# Mutating a minibinder against a UspA domain

The surface in question belongs to a UspA domain-containing protein from a Candidatus Melainabacteria bacterium. It runs from the end of a strand through a long loop and along a helix, mixing greasy side chains with glutamates.

Target: MKVLIAVEESECSRLALESVVKRHWPEGSQFRVISVVEPMPFYGAEIYSPHVINSIVEAEKEVSNRKRQLVKDDVELLKAAHSEDSVSGDVLSGDVRHCILDESKEWGADLIVLGSHARKGFSKLFLGSVAEGVAGNADCSVEIVKGKITH

Starting 80-residue minibinder: RKFSPRVQNILRLLKKIAKNLVELLRSRGLDVDATVTLEDDDDDDDDDNVYMVIKAKGDPEAVRQVSNLLTVAFKRLMRR

Modelled complex:
Amino acid sequence: MKVLIAVEESECSRLALESVVKRHWPEGSQFRVISVVEPMPFYGAEIYSPHVINSIVEAEKEVSNRKRQLVKDDVELLKAAHSEDSVSGDVLSGDVRHCILDESKEWGADLIVLGSHARKGFSKLFLGSVAEGVAGNADCSVEIVKGKITH
Amino acid sequence: RKFSPRVQNILRLLKKIAKNLVELLRSRGLDVDATVTLEDDDDDDDDDNVYMVIKAKGDPEAVRQVSNLLTVAFKRLMRR
Repeated sequence: MKVLIAVEESECSRLALESVVKRHWPEGSQFRVISVVEPMPFYGAEIYSPHVINSIVEAEKEVSNRKRQLVKDDVELLKAAHSEDSVSGDVLSGDVRHCILDESKEWGADLIVLGSHARKGFSKLFLGSVAEGVAGNADCSVEIVKGKITH
Repeated sequence: RKFSPRVQNILRLLKKIAKNLVELLRSRGLDVDATVTLEDDDDDDDDDNVYMVIKAKGDPEAVRQVSNLLTVAFKRLMRR
């Protein structure tokens, strides 16, 4: 069984990974951990100078480095639980929904696991837009692990 | 105030963005100045309570461009 886990720097994402670590999986299952770096949006600024671009790129590199460390740590947890040869990881760049869906199709995932925040105290609990978009468009099963709202 | 090395590096990156964008806008003839600081409501160990303060003046559109880019950058950099 091929399991794709999409992770970010959130409690619900951490809970999603922990649930995969703790479960029994069919023999020969494979795990792939990804995180997605979103590009900085350019609101109202059509053309930046090289200096502005370089400072944005430096900031994006900092975000990318944090996501690489997150993926590395999560891959190590899964390897400890399931074996080194069954776990891979990567950091992708682009639109979060598209990256998850494209990676799932290209890798041939049987299951996508992702975390989603739950919001209380307004009208009702809502899934995040990424979770809804992935669940509605994936060619395989999608598991959404809900985290508690921390306010 | 003593922020963690992570938060100090984030402030450094935000200041670079602010400086370079202000210089660009000034080179295009727009009157603008902006400075960036980070503030903490609690002790130094609580990164969740860090917020950004932008002090800016000048042409309203230039101020909006600086504020918008810094706001997005702060949100991306502080996300955990």

Every structure and outcome here is computed, and none is measured in a lab. Each step mutates the reference, meaning the best design so far, and is compared with it. The first reference has no reliably predicted position on the target.

## Step 1: L13W+N20M

Leu13 and Asn20, in the binder's first helix, have no established contacts. With L13W+N20M, should we expect improvement?

Prediction: No, expect a decline. The bulkier, greasier pair leaves the binder without a dependable placement, and we keep the starting design.

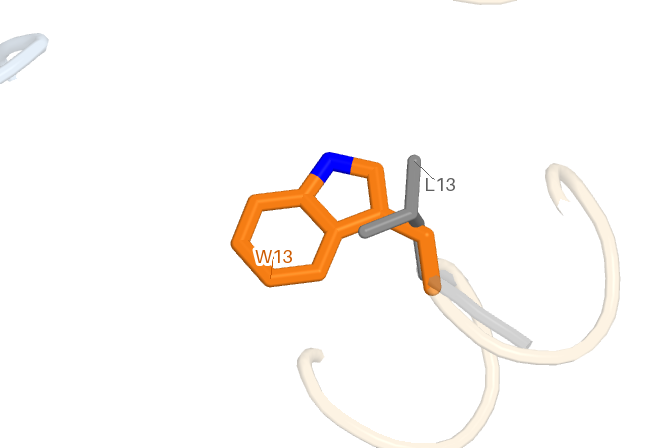
L13W, with the old binder laid onto the new pose and no target residue near enough to draw; close-ups show old side chains gray, new ones orange and target residues blue. Only one of the repeated predictions is pictured each time, with dashes for its possible hydrogen bonds; a bond that most other predictions lack is treated as absent in the text.

## Step 2: L21V+R76E+R80L

Suppose L21V+R76E+R80L were present, changing the binder's first helix, second helix and tail, all without known partners. Would it be a poorer binder?

Prediction: Yes, a poorer one. Trading away positive charge may be unhelpful near an acidic surface, but the docking is too uncertain to tell.

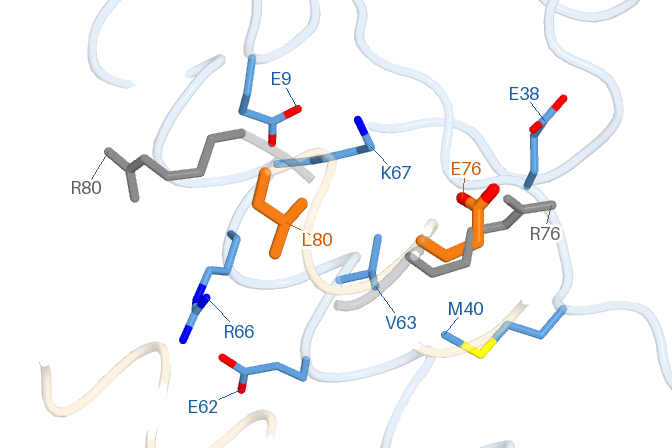
R76E and R80L with target residues including Glu38, Met40, Glu62 and Arg66.

## Step 3: R6Q+N20T+V72M

Is R6Q+N20T+V72M, at helical binder positions with no assigned contacts, likely to hurt the interaction?

Prediction: Yes, it likely hurts. The binder still does not settle anywhere, so contacts offer no explanation.

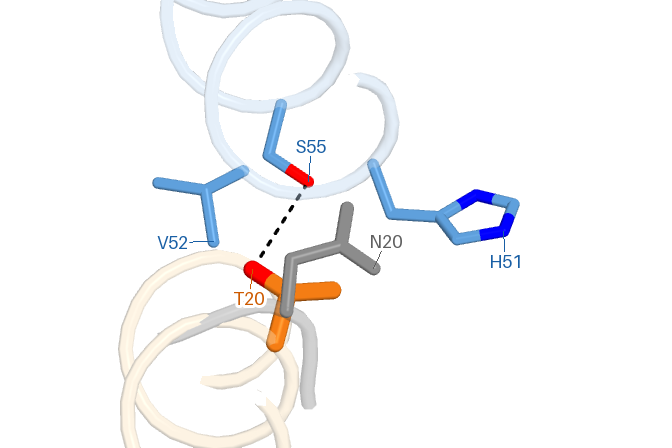
N20T with target His51, Val52 and Ser55.

## Step 4: N9Q+R12F+R28H

Would N9Q+R12F+R28H, all in the binder's still unplaced first helix, be a step backward?

Prediction: Yes, binding worsens. Arginines are lost again, though no trustworthy interface links that to the result.

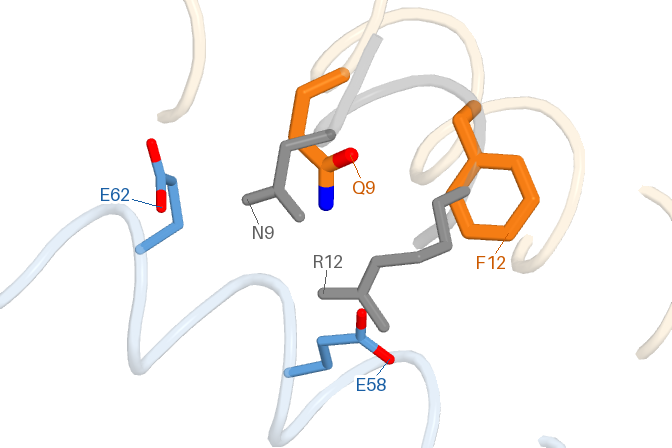
N9Q and R12F with target Glu58 and Glu62.

## Step 5: L13K+E39D+V72E

L13K+E39D+V72E puts a charge in each binder helix and shortens an acidic strand residue, none with defined partners. What happens to binding?

Prediction: Decline. The placement remains uncertain, and the starting design is still the reference.

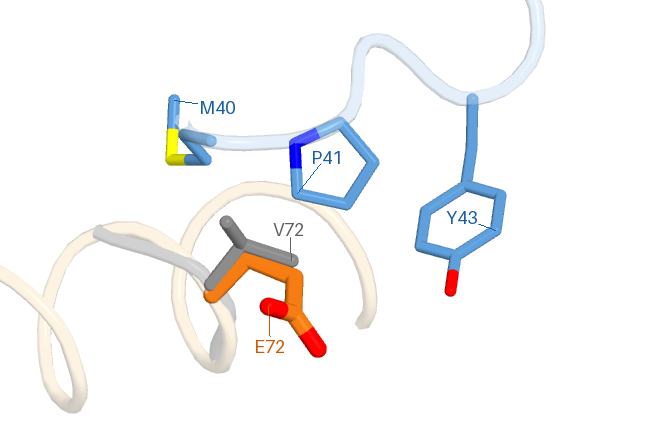
V72E with target Met40, Pro41 and Tyr43, the old binder laid onto the new pose.

## Step 6: R76Y

Arg76, late in the binder's second helix, has no established partner. If we introduce R76Y, should the binder improve?

Prediction: Yes, a large improvement is expected. A well-defined complex appears. Tyr76 hydrogen-bonds to the backbone of target Glu38 and rests against Glu38, Pro39, Met40, Glu60 and Val63.

Tyrosine probably suits this spot between loop and helix because its flat ring covers nonpolar surface while its hydroxyl can reach a backbone group. This becomes the reference.

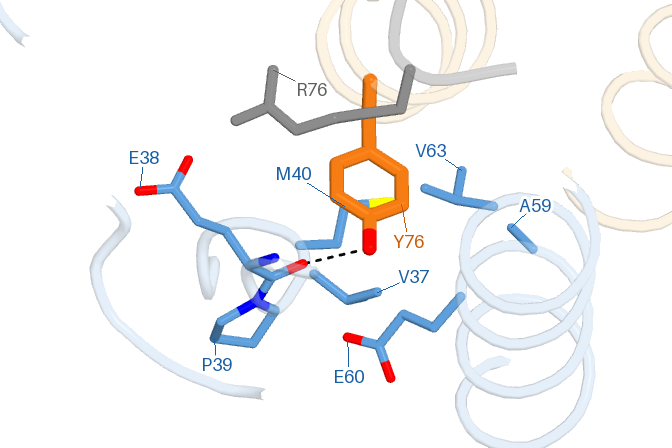
R76Y with target residues including Glu38, Pro39, Met40, Glu60 and Val63.

## Step 7: V72T

Binder Val72, a turn before Tyr76, touches target Met40, Pro41 and Tyr43. Would V72T make a poorer binder?

Prediction: No, about as good as before. Threonine, shaped much like valine, keeps those contacts and adds a hydrogen bond to target Tyr43, while binder Asn68 stops leaning on that ring. The changes may cancel, and the reference stays.

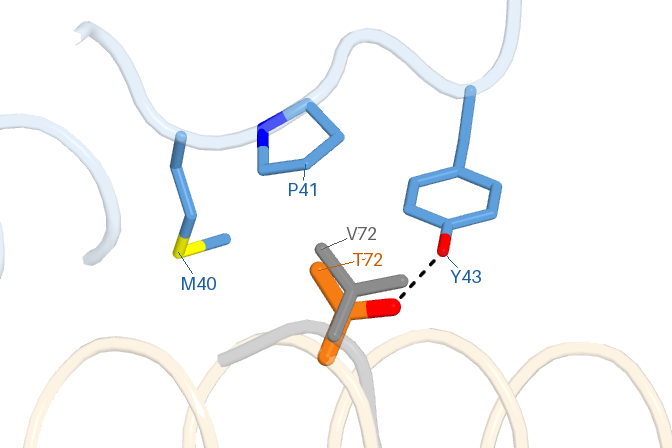
V72T with target Met40, Pro41 and Tyr43.

## Step 8: R79A

Arg79, in the binder's tail, forms a salt bridge with target Glu38. Is R79A likely to hurt?

Prediction: No, the interaction probably stays the same. The bridge goes, as does binder Asn68's packing with target Tyr43, and Ala79's backbone hydrogen-bonds to target Arg66. The bridge seems dispensable, but the mutation is not carried forward.

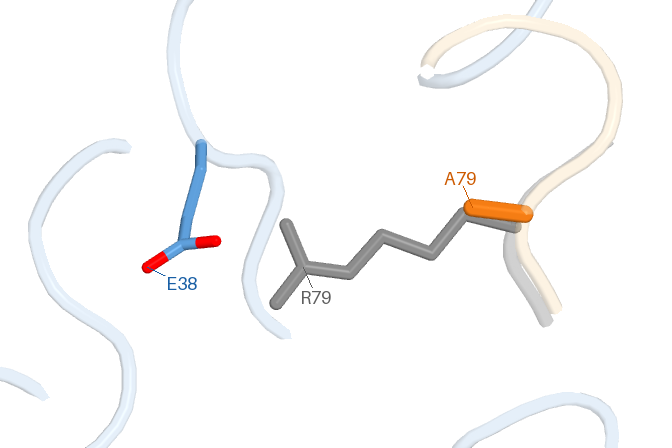
R79A with target Glu38.

## Step 9: R6P+Q65E+N68S

Binder Arg6 lies against the like-charged target Arg66, while binder Gln65 and Asn68 touch target Ile47 and Tyr43, respectively. Would R6P+Q65E+N68S be a step backward?

Prediction: No, more like standing still. Pro6 and Ser68 make no lasting contact, Glu65 hydrogen-bonds to target Tyr48, and binder Leu21 and Leu24 switch from target Ile47 to Tyr48. The target's loop appears to allow several arrangements. The reference is unchanged.

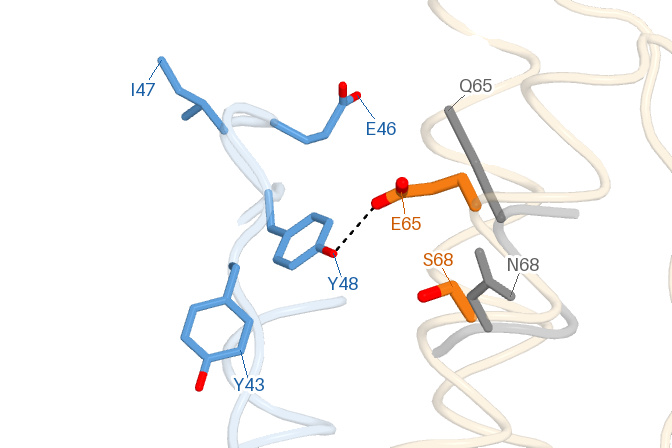
Q65E and N68S with target Tyr43, Glu46, Ile47 and Tyr48.

## Step 10: L30M+L69I+Y76R

Binder Leu30 sits in a loop without a steady partner, Leu69 meets target Tyr43 and Ile47, and Tyr76 lies between the target's loop and helix. What does L30M+L69I+Y76R do to binding?

Prediction: A steep decline. The defined complex is lost. Undoing step 6 is the obvious suspect, although the other mutations may contribute.

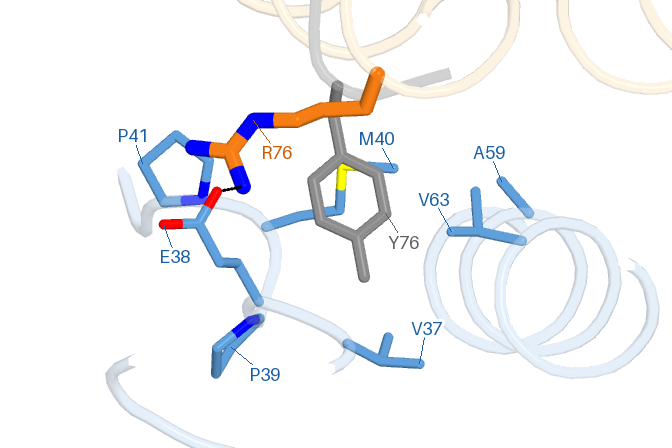
Y76R with target residues including Glu38, Pro39, Met40 and Val63.

## Step 11: K16H+L24Y+L69T

Binder Lys16 forms a salt bridge with target Glu58, and Leu24 touches target Ile47, Ser49 and Val52. Binder Leu69 covers target Tyr43 and Ile47. Should K16H+L24Y+L69T bring improvement?

Prediction: No, expect a large decline. His16 manages only a hydrogen bond to target Glu58, Tyr24 meets target Tyr48 and Ser49, and Thr69 loses steady contact. Giving up both a charge pair and hydrophobic packing plausibly explains the drop, though their shares are unknown.

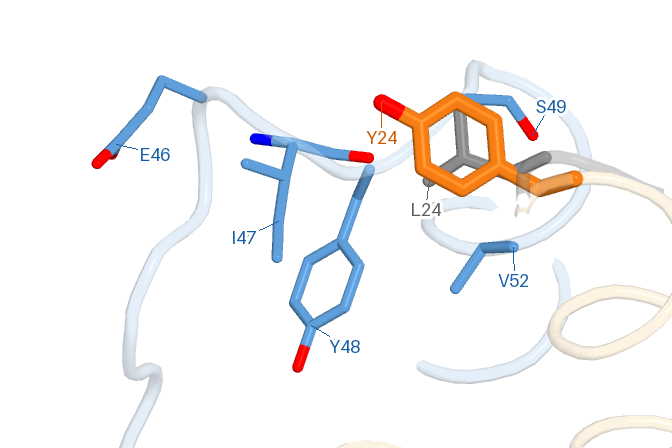
L24Y with target Glu46, Ile47, Tyr48, Ser49 and Val52.

## Step 12: Y76K

Binder Tyr76 hydrogen-bonds to the target's Glu38 backbone and nestles by Pro39, Met40 and Val63. Suppose Y76K were present. Would the binder be poorer?

Prediction: Yes, far poorer. This mutation alone erases the reliable docking. Like arginine, lysine could pair with nearby glutamates, so the site seems to value tyrosine's shape and hydroxyl above positive charge.

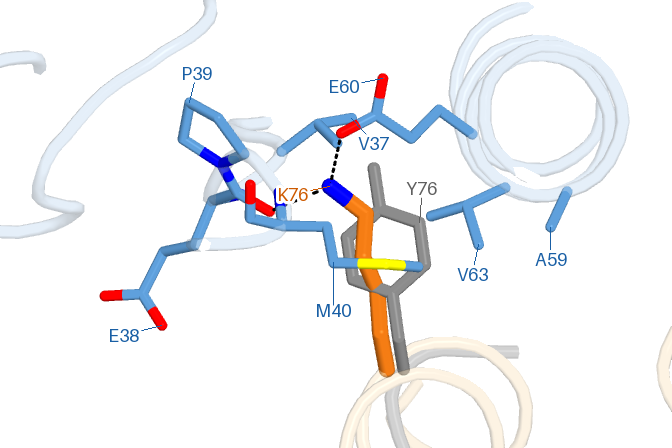
Y76K with target residues including Glu38, Pro39, Met40, Glu60 and Val63.

## Step 13: K16R+N68Y+L77V

Binder Lys16 pairs with target Glu58, Asn68 contacts target Tyr43, and Leu77 lies against Ala59 and Glu62 on the target's helix. Is K16R+N68Y+L77V likely to hurt?

Prediction: Yes, probably severely. No clear binding position survives. Valine is shorter than leucine and less comfortable in a helix, and tyrosine might crowd the target's loop, but neither is tested alone.

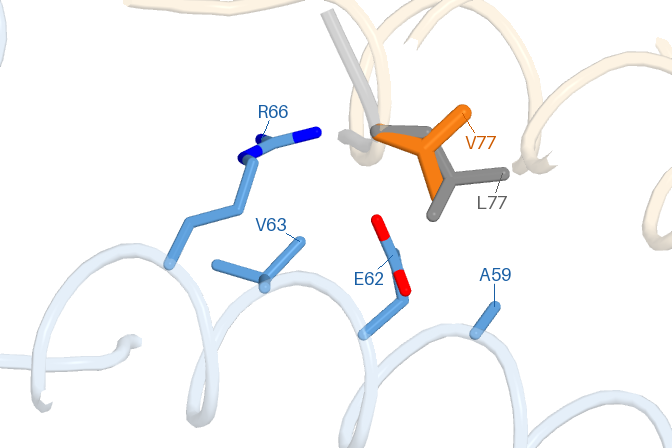
L77V with target Ala59, Glu62, Val63 and Arg66.

## Step 14: R6K+I10L+N20L

Binder Arg6 rests on target Arg66, which Ile10 just grazes. Binder Asn20 hydrogen-bonds to the target's His51 backbone and touches His51 and Val52. Would R6K+I10L+N20L set us back?

Prediction: Yes, binding worsens sharply. The placement becomes unreliable. The first two mutations are conservative, which casts suspicion on N20L, since leucine's side chain cannot hydrogen-bond.

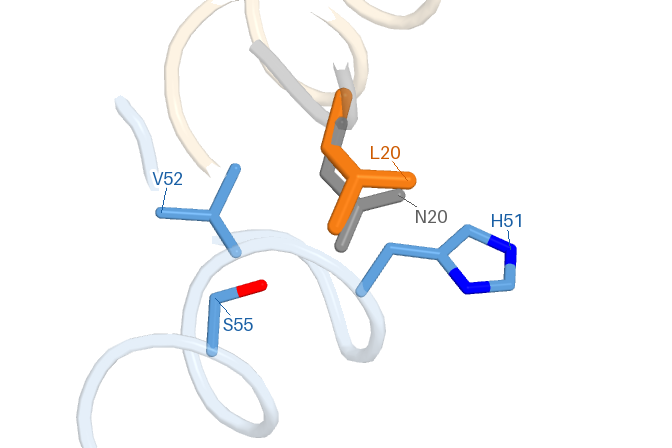
N20L with target His51, Val52 and Ser55.

## Step 15: K16H+L69S+R80S

Binder Lys16 pairs with target Glu58, Leu69 meets target Tyr43 and Ile47, and the terminal Arg80 touches target Glu9 and Ser10. How would you sum up K16H+L69S+R80S?

Prediction: A large decline. The complex loses definition. As in step 11, the binder gives up its lysine and a greasy contact together, so either could be responsible.

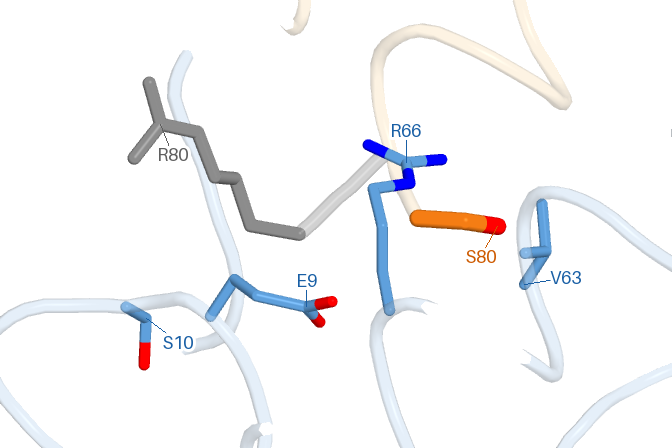
R80S with target Glu9, Ser10, Val63 and Arg66.

## Step 16: L24D+R79P

Binder Leu24 touches target Ile47, Ser49 and Val52, and Arg79 pairs with target Glu38. If we introduce L24D+R79P, should we expect improvement?

Prediction: Yes, improvement is expected. Asp24 keeps only the target Ser49 contact, and Pro79 brushes target Glu9 and Arg66. Binder Leu21 moves from target Ile47 to Tyr48, Arg28 shifts its hydrogen bond from the target's Glu46 backbone to Ile47's, and Arg6 gains a salt bridge with target Glu9.

The loop may fit better this way, although a similar shift in step 9 brings no gain, so contacts explain this only partly. Both mutations enter the reference.

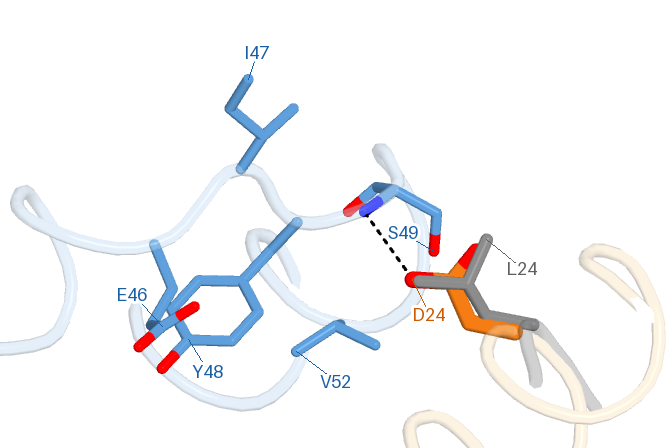
L24D with target Glu46, Ile47, Tyr48, Ser49 and Val52.

## Step 17: L69V+L77Y

Binder Leu69 now sits against target Tyr48 and Ile56, and Leu77 against target Ala59 and Glu62. Would L69V+L77Y make a poorer binder?

Prediction: Yes, a much poorer one. The binder no longer docks convincingly. Valine may be too short and tyrosine too bulky for places that leucine fits.

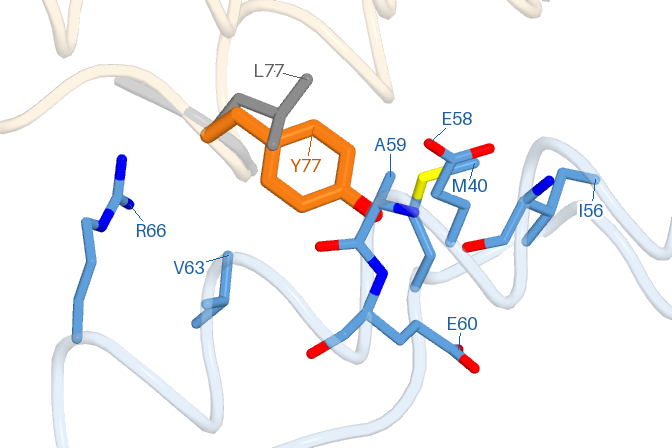
L77Y with target residues including Met40, Ala59, Val63 and Arg66, the variant laid onto the earlier design's pose.

## Step 18: N9T+I10T+V72T

Binder Asn9 hydrogen-bonds to target Glu62, Ile10 skims target Arg66, and Val72 touches target Met40 and Pro41. Is N9T+I10T+V72T likely to hurt?

Prediction: No, it should actually help. Thr9 rests on target Glu62, and Thr72 keeps valine's contacts. Thr10 and the backbone of binder Arg6 now hydrogen-bond to target Arg66.

V72T alone is neutral on an earlier reference, so better polar pairing around target Arg66 is a plausible, unisolated cause. All three mutations are kept.

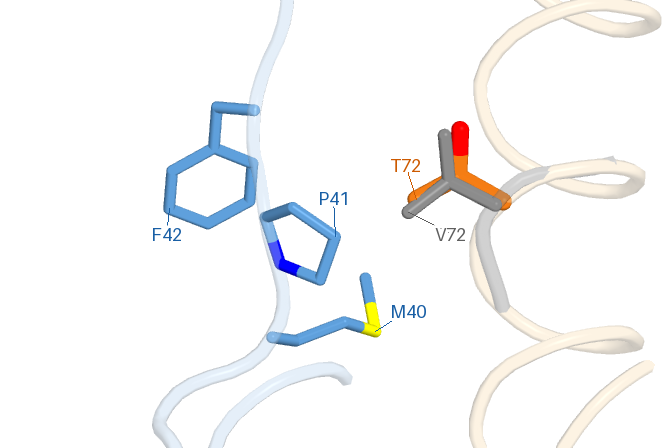
V72T with target Met40, Pro41 and Phe42.

## What this target wants

The best design carries N9T+I10T+L24D+V72T+R76Y+R79P. It has a confidently modelled interface and is predicted to bind far better than the start.

Final binder: RKFSPRVQTTLRLLKKIAKNLVEDLRSRGLDVDATVTLEDDDDDDDDDNVYMVIKAKGDPEAVRQVSNLLTTAFKYLMPR

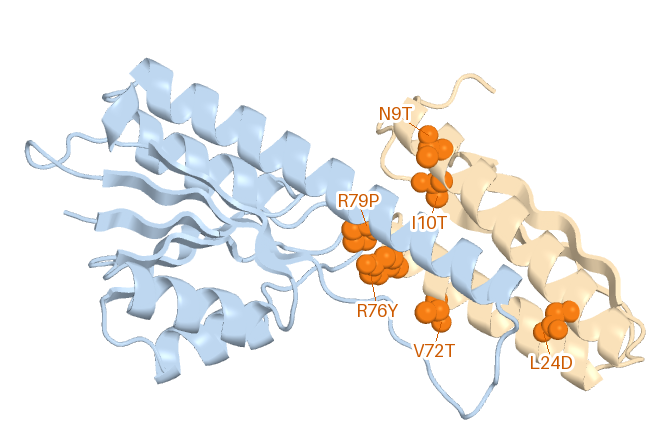
The final complex, with the target pale blue, the binder pale orange and side chains that differ from the start as orange spheres.

Above all, the predictions favor tyrosine at binder position 76, against target Pro39, Met40 and Val63 and bonded to the Glu38 backbone. Nearby, they favor leucine at 69, for target Tyr48 and Ile56, and at 77, for target Ala59 and Glu62. Position 72 accepts valine or threonine.

On the binder's first helix, they favor Lys16 opposite target Glu58, Asn20 bonding to target His51 and Ser55, and small polar threonines at 9 and 10, facing target Glu62 and Arg66. Position 24 need not be greasy, and 79 need not be charged.

The clearest thing to avoid is a long, positive side chain at 76. Replacing binder Lys16, Asn20, Leu69 or Leu77 also looks risky in the predictions, though each is only ever changed alongside other residues.